The binder, an antibody Fv, covers a loop-rich surface on a phage protein from Alphaproteobacteria. Flanked by helical residues, this surface mixes prolines and other hydrophobic side chains with several acidic groups and an arginine.

Target sequence: MKAHEHVILEIARERERQIEGEGWTPEHDDEHVDGELAMAAATYAIHAAKGGAHQPGSRPLIWPWDVAWWKPKDPRRDLIRAAALIVAEIERLDRSKADAR

Starting Fv: VH: EVQLQESGPSLVKPSQTLSLTCSVTGDSIYFYKSSWIRKFPGNKLEYMGYIFVGGKTHYHPSLKSRISITRDTSKNQYYLQLNSVTTEDTATYYCARLEDFYWGQGTSVTVSS VL: DIVLTQSPATLSVTPGDSVSLSCRASQSVQKELHWYQQKSHESPRLLIKYATQRVSGIPSRFSGSGSGTDFTLSINSVETEDFGMYFCQQGIKTPLTFGGGTKLEIK

Structure prediction before any mutation:
């Protein structure tokens, strides 16, 4: 398996974990119509780019939700989570387009 | 550099609506909590509320019946309306982005006949 | 709402004295506690963010400590420019709240 295929599978597993383990179902995600999923993804990506510090004040300001949901680990895991959040937003957009038919 | 500037009347009569504008430069207001804070003559500070992404608002419970915070992202402005004012609403009003500690200069509002 | 209780309400000192200002939260705010100075006719000036982080440009005589519910702002060797109001503010839970303030005045 090529390296990028392994990473893509890891992103898929993270997306499944969000749904099954944290209750981020399509119904839950459909409540975030103002770009919150993309903002959360951007927040994890920016945080990872800065080295993934955990000290007070390290959370980027554009985090859209309660502090309790901010759960950084390390840069690599944070990037996987960011990618899974982007997948969630793409899925939400796809559902929105299908419903308008 | 992010800058916030309050504007509006300095005198409002009791029972009227206080309306203030915050003009923001240096950054878009779209993704940040845009808040209003006031300081009473006794130097007490009160967080009044904010407007956030999606136009979602949160208000201090004591003001919930009288306050409205709105925004126009195309003008990069957000607004305070406080209905049915009394002399107890006399204060200096600040717009602020508290998460990274930006404050406007403040605007003094007196509620008086 | 998270209540922040500042004490003392007023602190009268002579320049050169060292002082401590207290802020106590009704429930844990972790490190999300910030200290401001406010002089008459000015916007609040941030001194300390996240309990302990002194803001660039703030004199080293200012320091902050604490976490959870008990926080202290310390001023070593008070200068005449330090007189004014001091507020704590929690940033962990909406509505964000301020303490009632401590007035630092000349004895």
């Amino acid at each position: 398996m090529k390296a990028h295929e392994h990473v893509i599978l890891e992103i898929a597993r993270e997306r499944e974990r969000q749904i099954e383990g944290e209750g981020w179902t399509p119904e839950h995600d459909d409540e975030h119509v103002d770009g919150e999923l993309a903002m959360a993804a951007a927040t994890y990506a920016i945080h990872a780019a800065k080295g993934g510090a955990h000290q007070p004040g390290s959370r980027p300001l554009i985090w859209p939700w309660d502090v309790a949901w901010w759960k950084p680990k390390d840069p690599r895991r944070d990037l996987i989570r960011a990618a899974a959040l982007i997948v969630a937003e793409i899925e939400r957009l796809d559902r929105s387009k299908a419903d308008a038919r | 550099e992010v800058q916030l500037q309050e504007s509006g009347p300095s005198l409002v009569k009791p029972s009227q609506t206080l309306s203030l504008t915050c003009s923001v430069t240096g950054d878009s207001i779209y993704f940040y909590k845009s808040s209003w804070i006031r300081k009473f003559p006794g130097n007490k500070l009160e967080y009044m509320g904010y407007i956030f992404v999606g136009g979602k608002t949160h208000y201090h419970p004591s003001l919930k019946s009288r306050i409205s915070i709105t925004r126009d992202t195309s003008k990069n402005q957000y607004y305070l309306q406080l209905n049915s004012v009394t002399t107890e609403d006399t204060a200096t009003y600040y717009c602020a982005r508290l998460e990274d500690f930006y404050w406007g200069q403040g605007t003094s509002v007196t509620v008086s006949s | 709402d998270i209540v922040l209780t500042q004490s003392p309400a007023t602190l009268s000192v002579t320049p050169g004295d060292s002082v401590s200002l207290s802020c106590r939260a009704s429930q844990s705010v972790q490190k999300e506690l910030h200290w401001y100075q406010q002089k008459s006719h000015e916007s609040p000036r941030l001194l300390i963010k996240y309990a302990t982080q002194r803001v660039s440009g703030i004199p080293s005589r200012f320091s902050g400590s604490g976490s959870g519910t008990d926080f202290t702002l310390s001023i070593n060797s008070v200068e005449t420019e330090d007189f004014g109001m001091y507020f704590c503010q929690q940033g962990i839970k909406t509505p964000l709240t301020f303490g009632g303030g401590t007035k630092l005045e000349i004895k």

Binder residues carry H: for the heavy chain or L: for the light chain, and target residues have no prefix. Numbering is sequential along each chain. All structures and outcomes here are computed predictions, plausible but untested by experiment. Each design is compared with its parent, the best design up to that point.

At the start, the heavy chain contacts Glu36, Met39, Leu61, Ile62 and Pro64, while the light chain meets Pro56, Gly57 and Arg59.

## Design 1: H:Y30K

The CDR-H1 mutation H:Y30K is predicted to be damaging and is dropped. H:Tyr30 has no consistent contact with the target, yet with lysine there the Fv cannot be placed reliably. Direct contacts do not explain the loss.

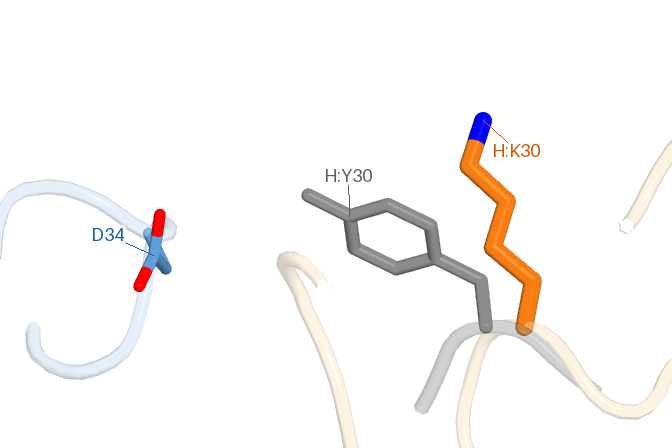
H:Y30K near Asp34, with the old side chain in gray, the new one in orange and the target in blue. In every panel, a dashed line is a polar contact in that particular model; the text goes by what most predictions agree on, which may be fewer bonds.

## Design 2: Mutations across four loops

Combining H:Y32S, H:G54L, H:D100T and L:K31R is expected to give a weaker binder, so the parent stays. In the parent, H:Tyr32 lies against Leu61 and Ile62, H:Gly54 grazes Asp34, H:Asp100 meets Leu61 and L:Lys31 meets Pro56. The variant's binding position is uncertain. Removing an aromatic ring from a hydrophobic patch could be costly, but no mutation can be singled out.

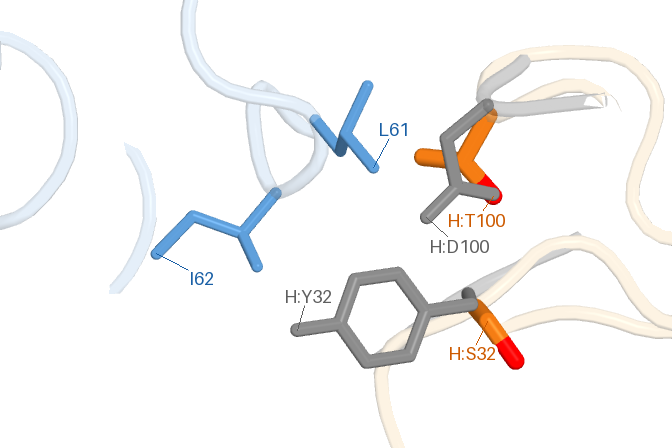
H:D100T and H:Y32S beside Leu61 and Ile62, with the variant overlaid on the parent's pose.

## Design 3: H:F52M

With H:F52M in CDR-H2, the Fv is predicted to bind more tightly and becomes the parent. Methionine rests on Pro64 as phenylalanine does. The gains are in the light chain: L:Glu32 reaches Val67, L:Ile92 forms a backbone-to-backbone hydrogen bond with Val67, and the L:Thr94 backbone hydrogen-bonds to Asp66. A slimmer, more flexible side chain may let the whole Fv settle against this stretch.

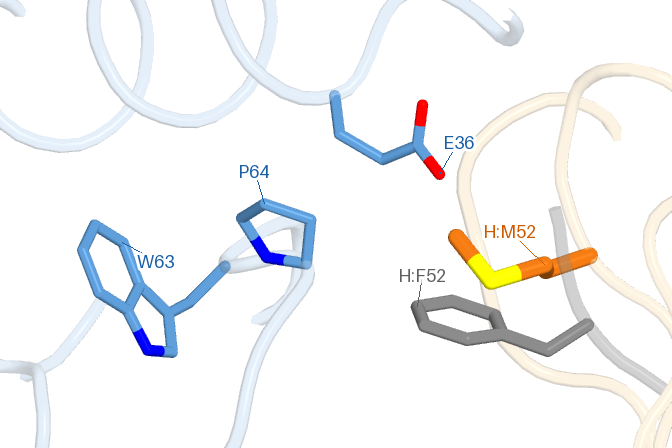
H:F52M with Glu36, Trp63 and Pro64.

## Design 4: L:K93L

The predicted effect of L:K93L in CDR-L3 is positive, and it is kept. Both side chains touch Asp66, but lysine makes no salt bridge there, so its charge may contribute little. With leucine in place, neighboring L:Ile92 gains packing and a backbone hydrogen bond with Ala68, which suggests a better-seated loop.

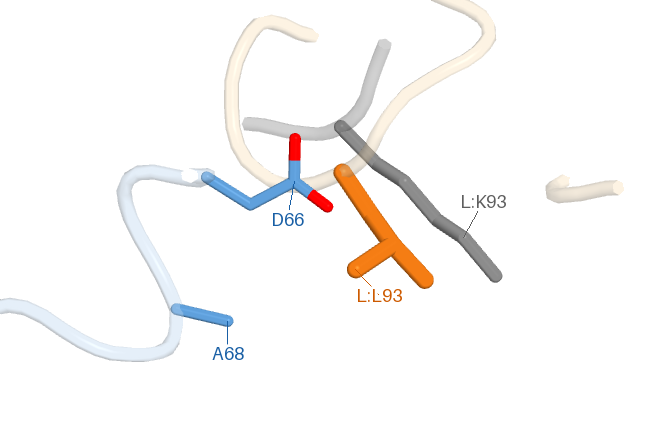
L:K93L beside Asp66 and Ala68.

## Design 5: H:G54L

On its own, H:G54L is predicted to be tolerated, with no gain, and the parent keeps glycine. Leucine turns a glancing contact with Asp34 into a fuller one. There seems to be room here, though a hydrocarbon side chain probably earns little against a carboxylate.

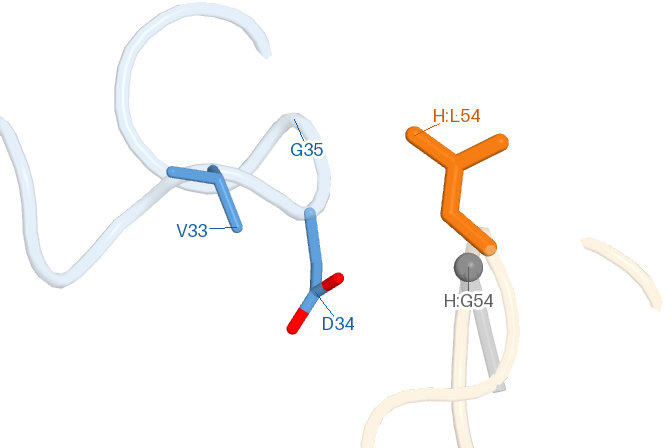
H:G54L with Val33, Asp34 and Gly35.

## Design 6: H:D100I

H:D100I in CDR-H3 is predicted to be severely damaging and is discarded. Isoleucine looks a natural partner for Leu61 and preserves that contact. However, H:Lys33 loses both its contact with Pro64 and its hydrogen bond to the Trp65 backbone. One possibility is that the aspartate's negative charge holds this lysine in position.

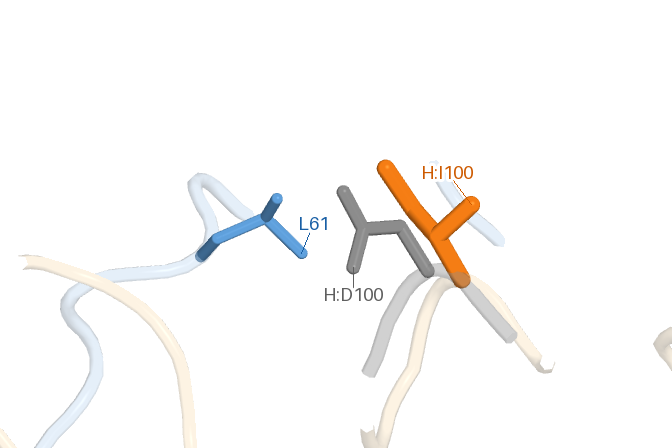
H:D100I next to Leu61.

## Design 7: H:Y32P

Predicted binding is essentially unchanged by H:Y32P, which is not adopted. Proline still lies against Leu61 and Ile62, while H:Phe31 picks up Leu61 and the H:Lys56 backbone hydrogen-bonds to Asp34. These additions bring no net benefit, but the patch appears to accept a nonpolar ring that is not aromatic.

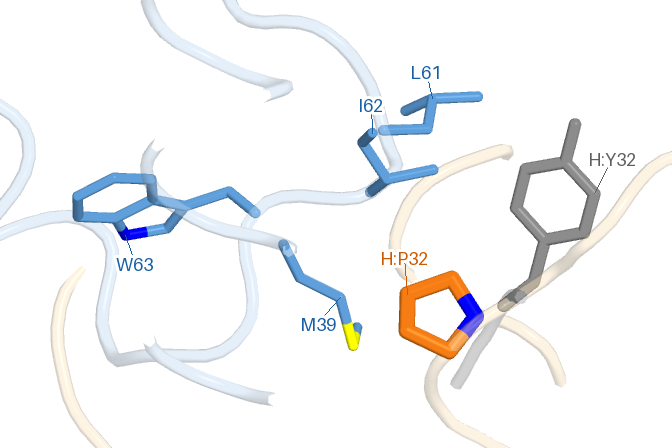
H:Y32P with Met39, Leu61, Ile62 and Trp63.

## Design 8: L:Q53T

L:Q53T in CDR-L2 has a neutral predicted effect, and glutamine stays. L:Gln53 hydrogen-bonds to the Pro56 backbone, whereas the shorter threonine makes no lasting contact. That bond is probably worth little, perhaps because water can replace it.

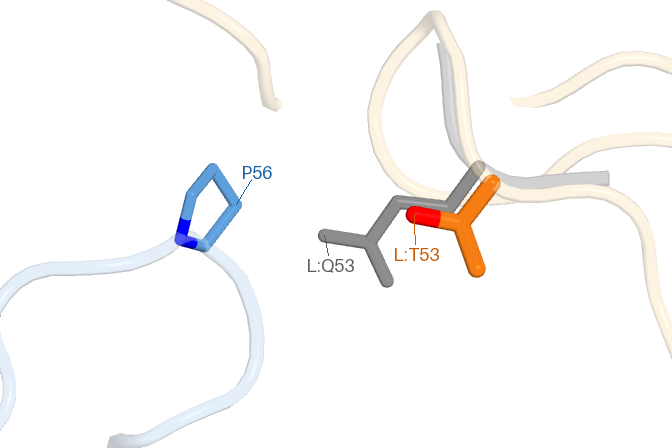
L:Q53T near Pro56.

## Design 9: Four changes of charge

A design carrying H:F31R, H:K33E, H:D100L and L:L93R is expected to be a much weaker binder and is set aside. In the parent, H:Phe31 brushes Met39 and Ile62, H:Lys33 engages Pro64 and the Trp65 backbone, H:Asp100 meets Leu61, and L:Leu93 meets Asp66. No dependable complex emerges for the variant. Glutamate cannot donate lysine's hydrogen bond, and H:D100L resembles the mutation in design 6, so both are suspects, though neither is isolated.

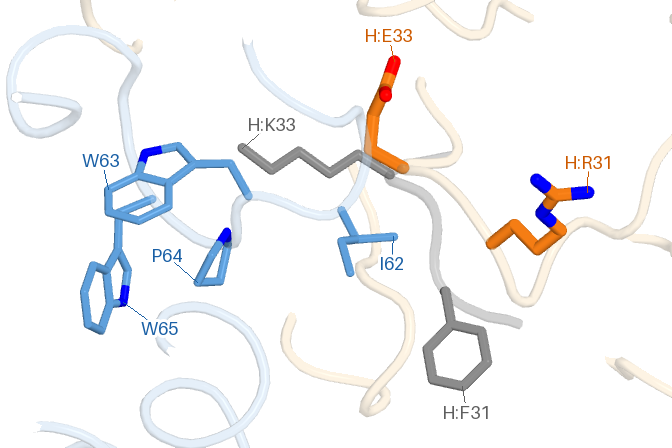
H:K33E and H:F31R with Ile62, Trp63, Pro64 and Trp65, the variant superimposed on the parent's pose.

## Design 10: CDR-H2, CDR-L1 and CDR-L3

Together, H:K56H, L:Q30R, L:K31E and L:I92L are predicted to be advantageous, and all four pass into the parent. H:His56 replaces lysine's salt bridge to Glu36 with a hydrogen bond and close packing. L:Arg30 just reaches Val67, Ala68 and Trp70, where glutamine has no stable contact. L:Glu31 stays on Pro56, and L:Leu92 retains the packing and backbone hydrogen bonds with Val67 and Ala68. Several small improvements in fit may add up, but their shares cannot be separated.

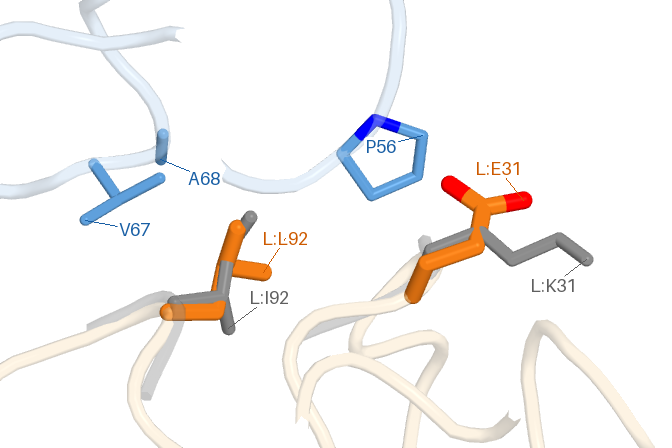
L:I92L and L:K31E with Pro56, Val67 and Ala68.

## Design 11: H:S34Q and H:V53F

Adding H:S34Q and H:V53F is expected to make a stronger binder, and this design becomes the parent. H:Val53 reaches only Met39, whereas phenylalanine spreads across Gly35, Glu36, Met39 and Pro64. Elsewhere, H:Glu99 gains a salt bridge to Arg59, H:Phe31 settles on Ile62 and L:Thr94 on Asp66, although H:His56 loses its packing against Glu36.

The ring filling spare space is a plausible explanation. Neither H:Ser34 nor H:Gln34 holds a target contact, but an indirect contribution remains possible.

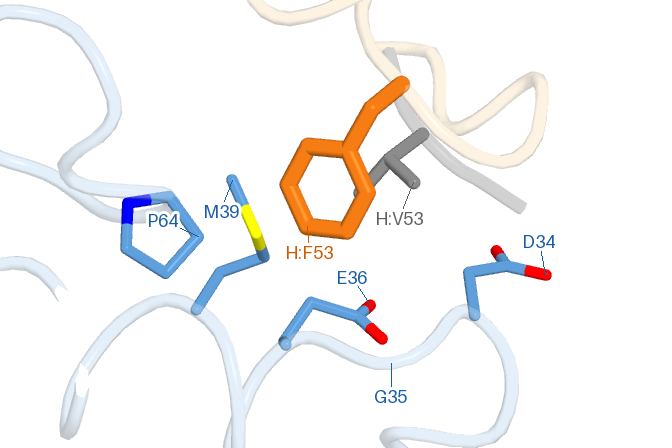
H:V53F among Asp34, Gly35, Glu36, Met39 and Pro64.

## Design 12: H:F53W and L:L92G

With H:F53W and L:L92G, the Fv is predicted to bind far more weakly, and neither is kept. Tryptophan retains phenylalanine's contacts and adds Asp34. L:Gly92 loses the packing and backbone hydrogen bonds with Val67 and Ala68, leaving only a faint touch on Val67. The hydrogen bonds from H:Lys33 to Trp65 and L:Arg30 to Val67 also disappear, as does the contact of L:Leu93 with Ala68.

Glycine may make CDR-L3 too flexible to hold its backbone pairing, though the bulkier tryptophan could also displace the Fv.

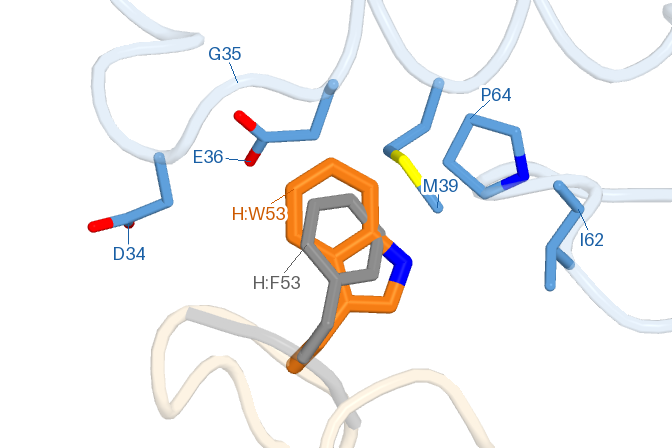
H:F53W with Asp34, Gly35, Glu36, Met39, Ile62 and Pro64.

## Design 13: H:G54D

The predicted effect of H:G54D is negative, so glycine remains. Where glycine only skims Asp34, aspartate brings a negative charge up against Glu36. H:Met52 gains contact with Glu36, but L:Thr94 loses its packing against Asp66. Since leucine is tolerated here in an earlier parent, charge repulsion is a likelier cause than size.

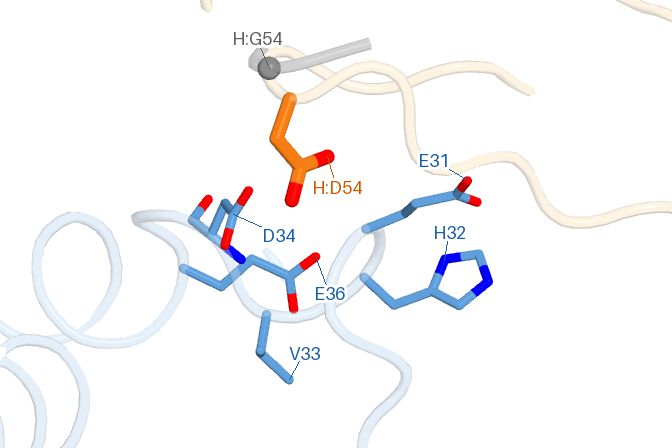
H:G54D near Glu31, His32, Val33, Asp34 and Glu36.

## Design 14: H:F53L and L:Y50S

Pairing H:F53L with L:Y50S is predicted to be damaging, and the parent stands. Leucine keeps Glu36 and Met39 but no longer reaches Gly35 or Pro64. Serine stays on Gly57 and hydrogen-bonds to its backbone, but gives up Pro56. H:Phe31 also leaves Ile62.

New hydrogen bonds link H:Tyr50 to Pro64, and H:Gly54 and H:His56 to Asp34. They apparently fail to make up for the lost aromatic surface, although the cost of each mutation is unknown.

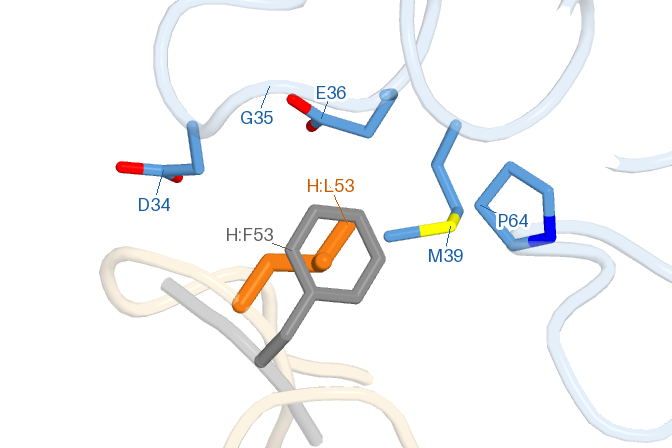
H:F53L with Asp34, Gly35, Glu36, Met39 and Pro64.

## Design 15: H:Y32D and H:K33R

The design with H:Y32D and H:K33R is predicted to bind more weakly and is not carried forward. Aspartate abandons tyrosine's contacts with Leu61 and Ile62. Arginine hydrogen-bonds to the backbones of Pro64 and Trp65 but lacks lysine's packing against Pro64, while H:Phe53 gains Asp34. Uncovering the hydrophobic patch is a likely cost, consistent with proline covering it and being tolerated, but arginine may share the blame.

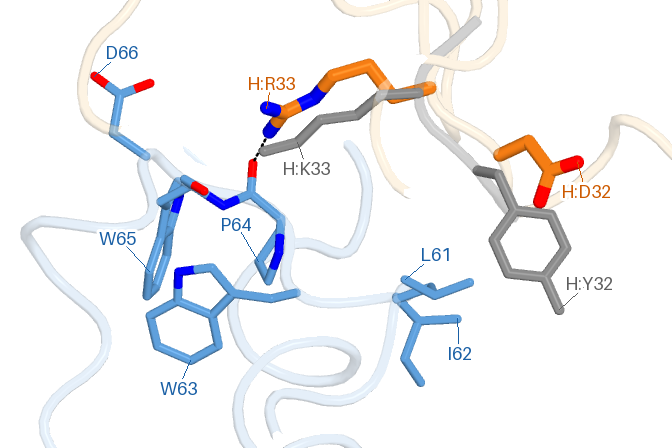
H:K33R and H:Y32D along the target stretch from Leu61 to Asp66.

## Design 16: H:F31Y

H:F31Y is predicted to be tolerated without improving on the parent, so phenylalanine is retained. Either ring sits against Met39 and Ile62, and the added hydroxyl appears to find no partner on the target.

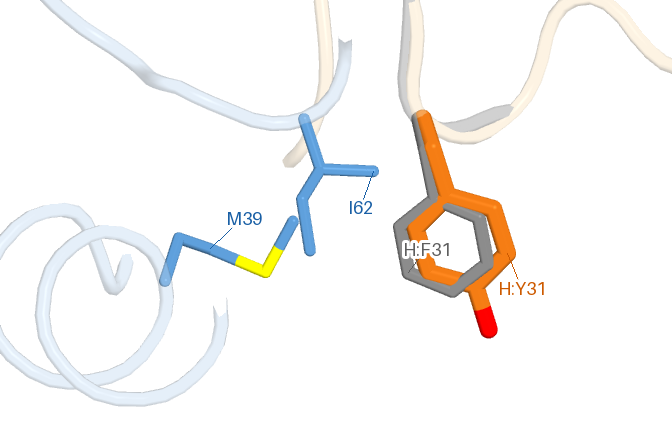
H:F31Y beside Met39 and Ile62.

## The resulting Fv

Design 11 is the best overall, carrying H:S34Q, H:F52M, H:V53F, H:K56H, L:Q30R, L:K31E, L:I92L and L:K93L. It is expected to be a much stronger binder than the starting Fv, with moderate confidence in the modelled interface.

Final sequence: VH: EVQLQESGPSLVKPSQTLSLTCSVTGDSIYFYKQSWIRKFPGNKLEYMGYIMFGGHTHYHPSLKSRISITRDTSKNQYYLQLNSVTTEDTATYYCARLEDFYWGQGTSVTVSS VL: DIVLTQSPATLSVTPGDSVSLSCRASQSVREELHWYQQKSHESPRLLIKYATQRVSGIPSRFSGSGSGTDFTLSINSVETEDFGMYFCQQGLLTPLTFGGGTKLEIK

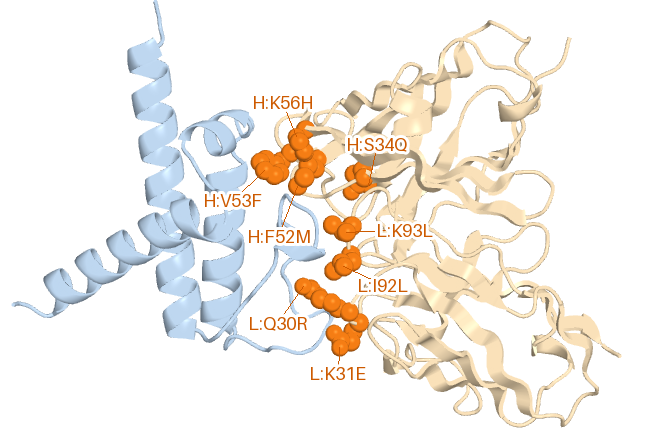
The final complex, with the target in pale blue, the binder in pale orange and side chains that differ from the start as orange spheres.

## What this target wants from a binder

The predictions favor nonpolar cover over Met39, Leu61, Ile62 and Pro64. That means phenylalanine or tyrosine at H:31, tyrosine or proline at H:32, flexible methionine at H:52 and probably phenylalanine at H:53. They also favor keeping H:Lys33, which bonds to the Trp65 backbone, along with H:Asp100, which may support it. H:His56 and H:Glu99 supply polar partners for Glu36 and Arg59.

In the light chain, the favored arrangement lays CDR-L3 along Asp66, Val67 and Ala68, with leucines at L:92 and L:93, backbone pairing at L:92 and hydrogen bonds from L:Thr94. L:Arg30 adds a bond to the Val67 backbone and L:Tyr50 covers Pro56 and Gly57, while the bond from L:Gln53 seems dispensable.

Single mutations argue against an acid at H:54, isoleucine at H:100 and lysine at H:30. With less certainty, combined mutations argue against small polar residues at H:32 or L:50, charge reversal at H:33 and glycine at L:92. Extra hydrogen bonds are not predicted to pay off in the designs that give up hydrophobic contact.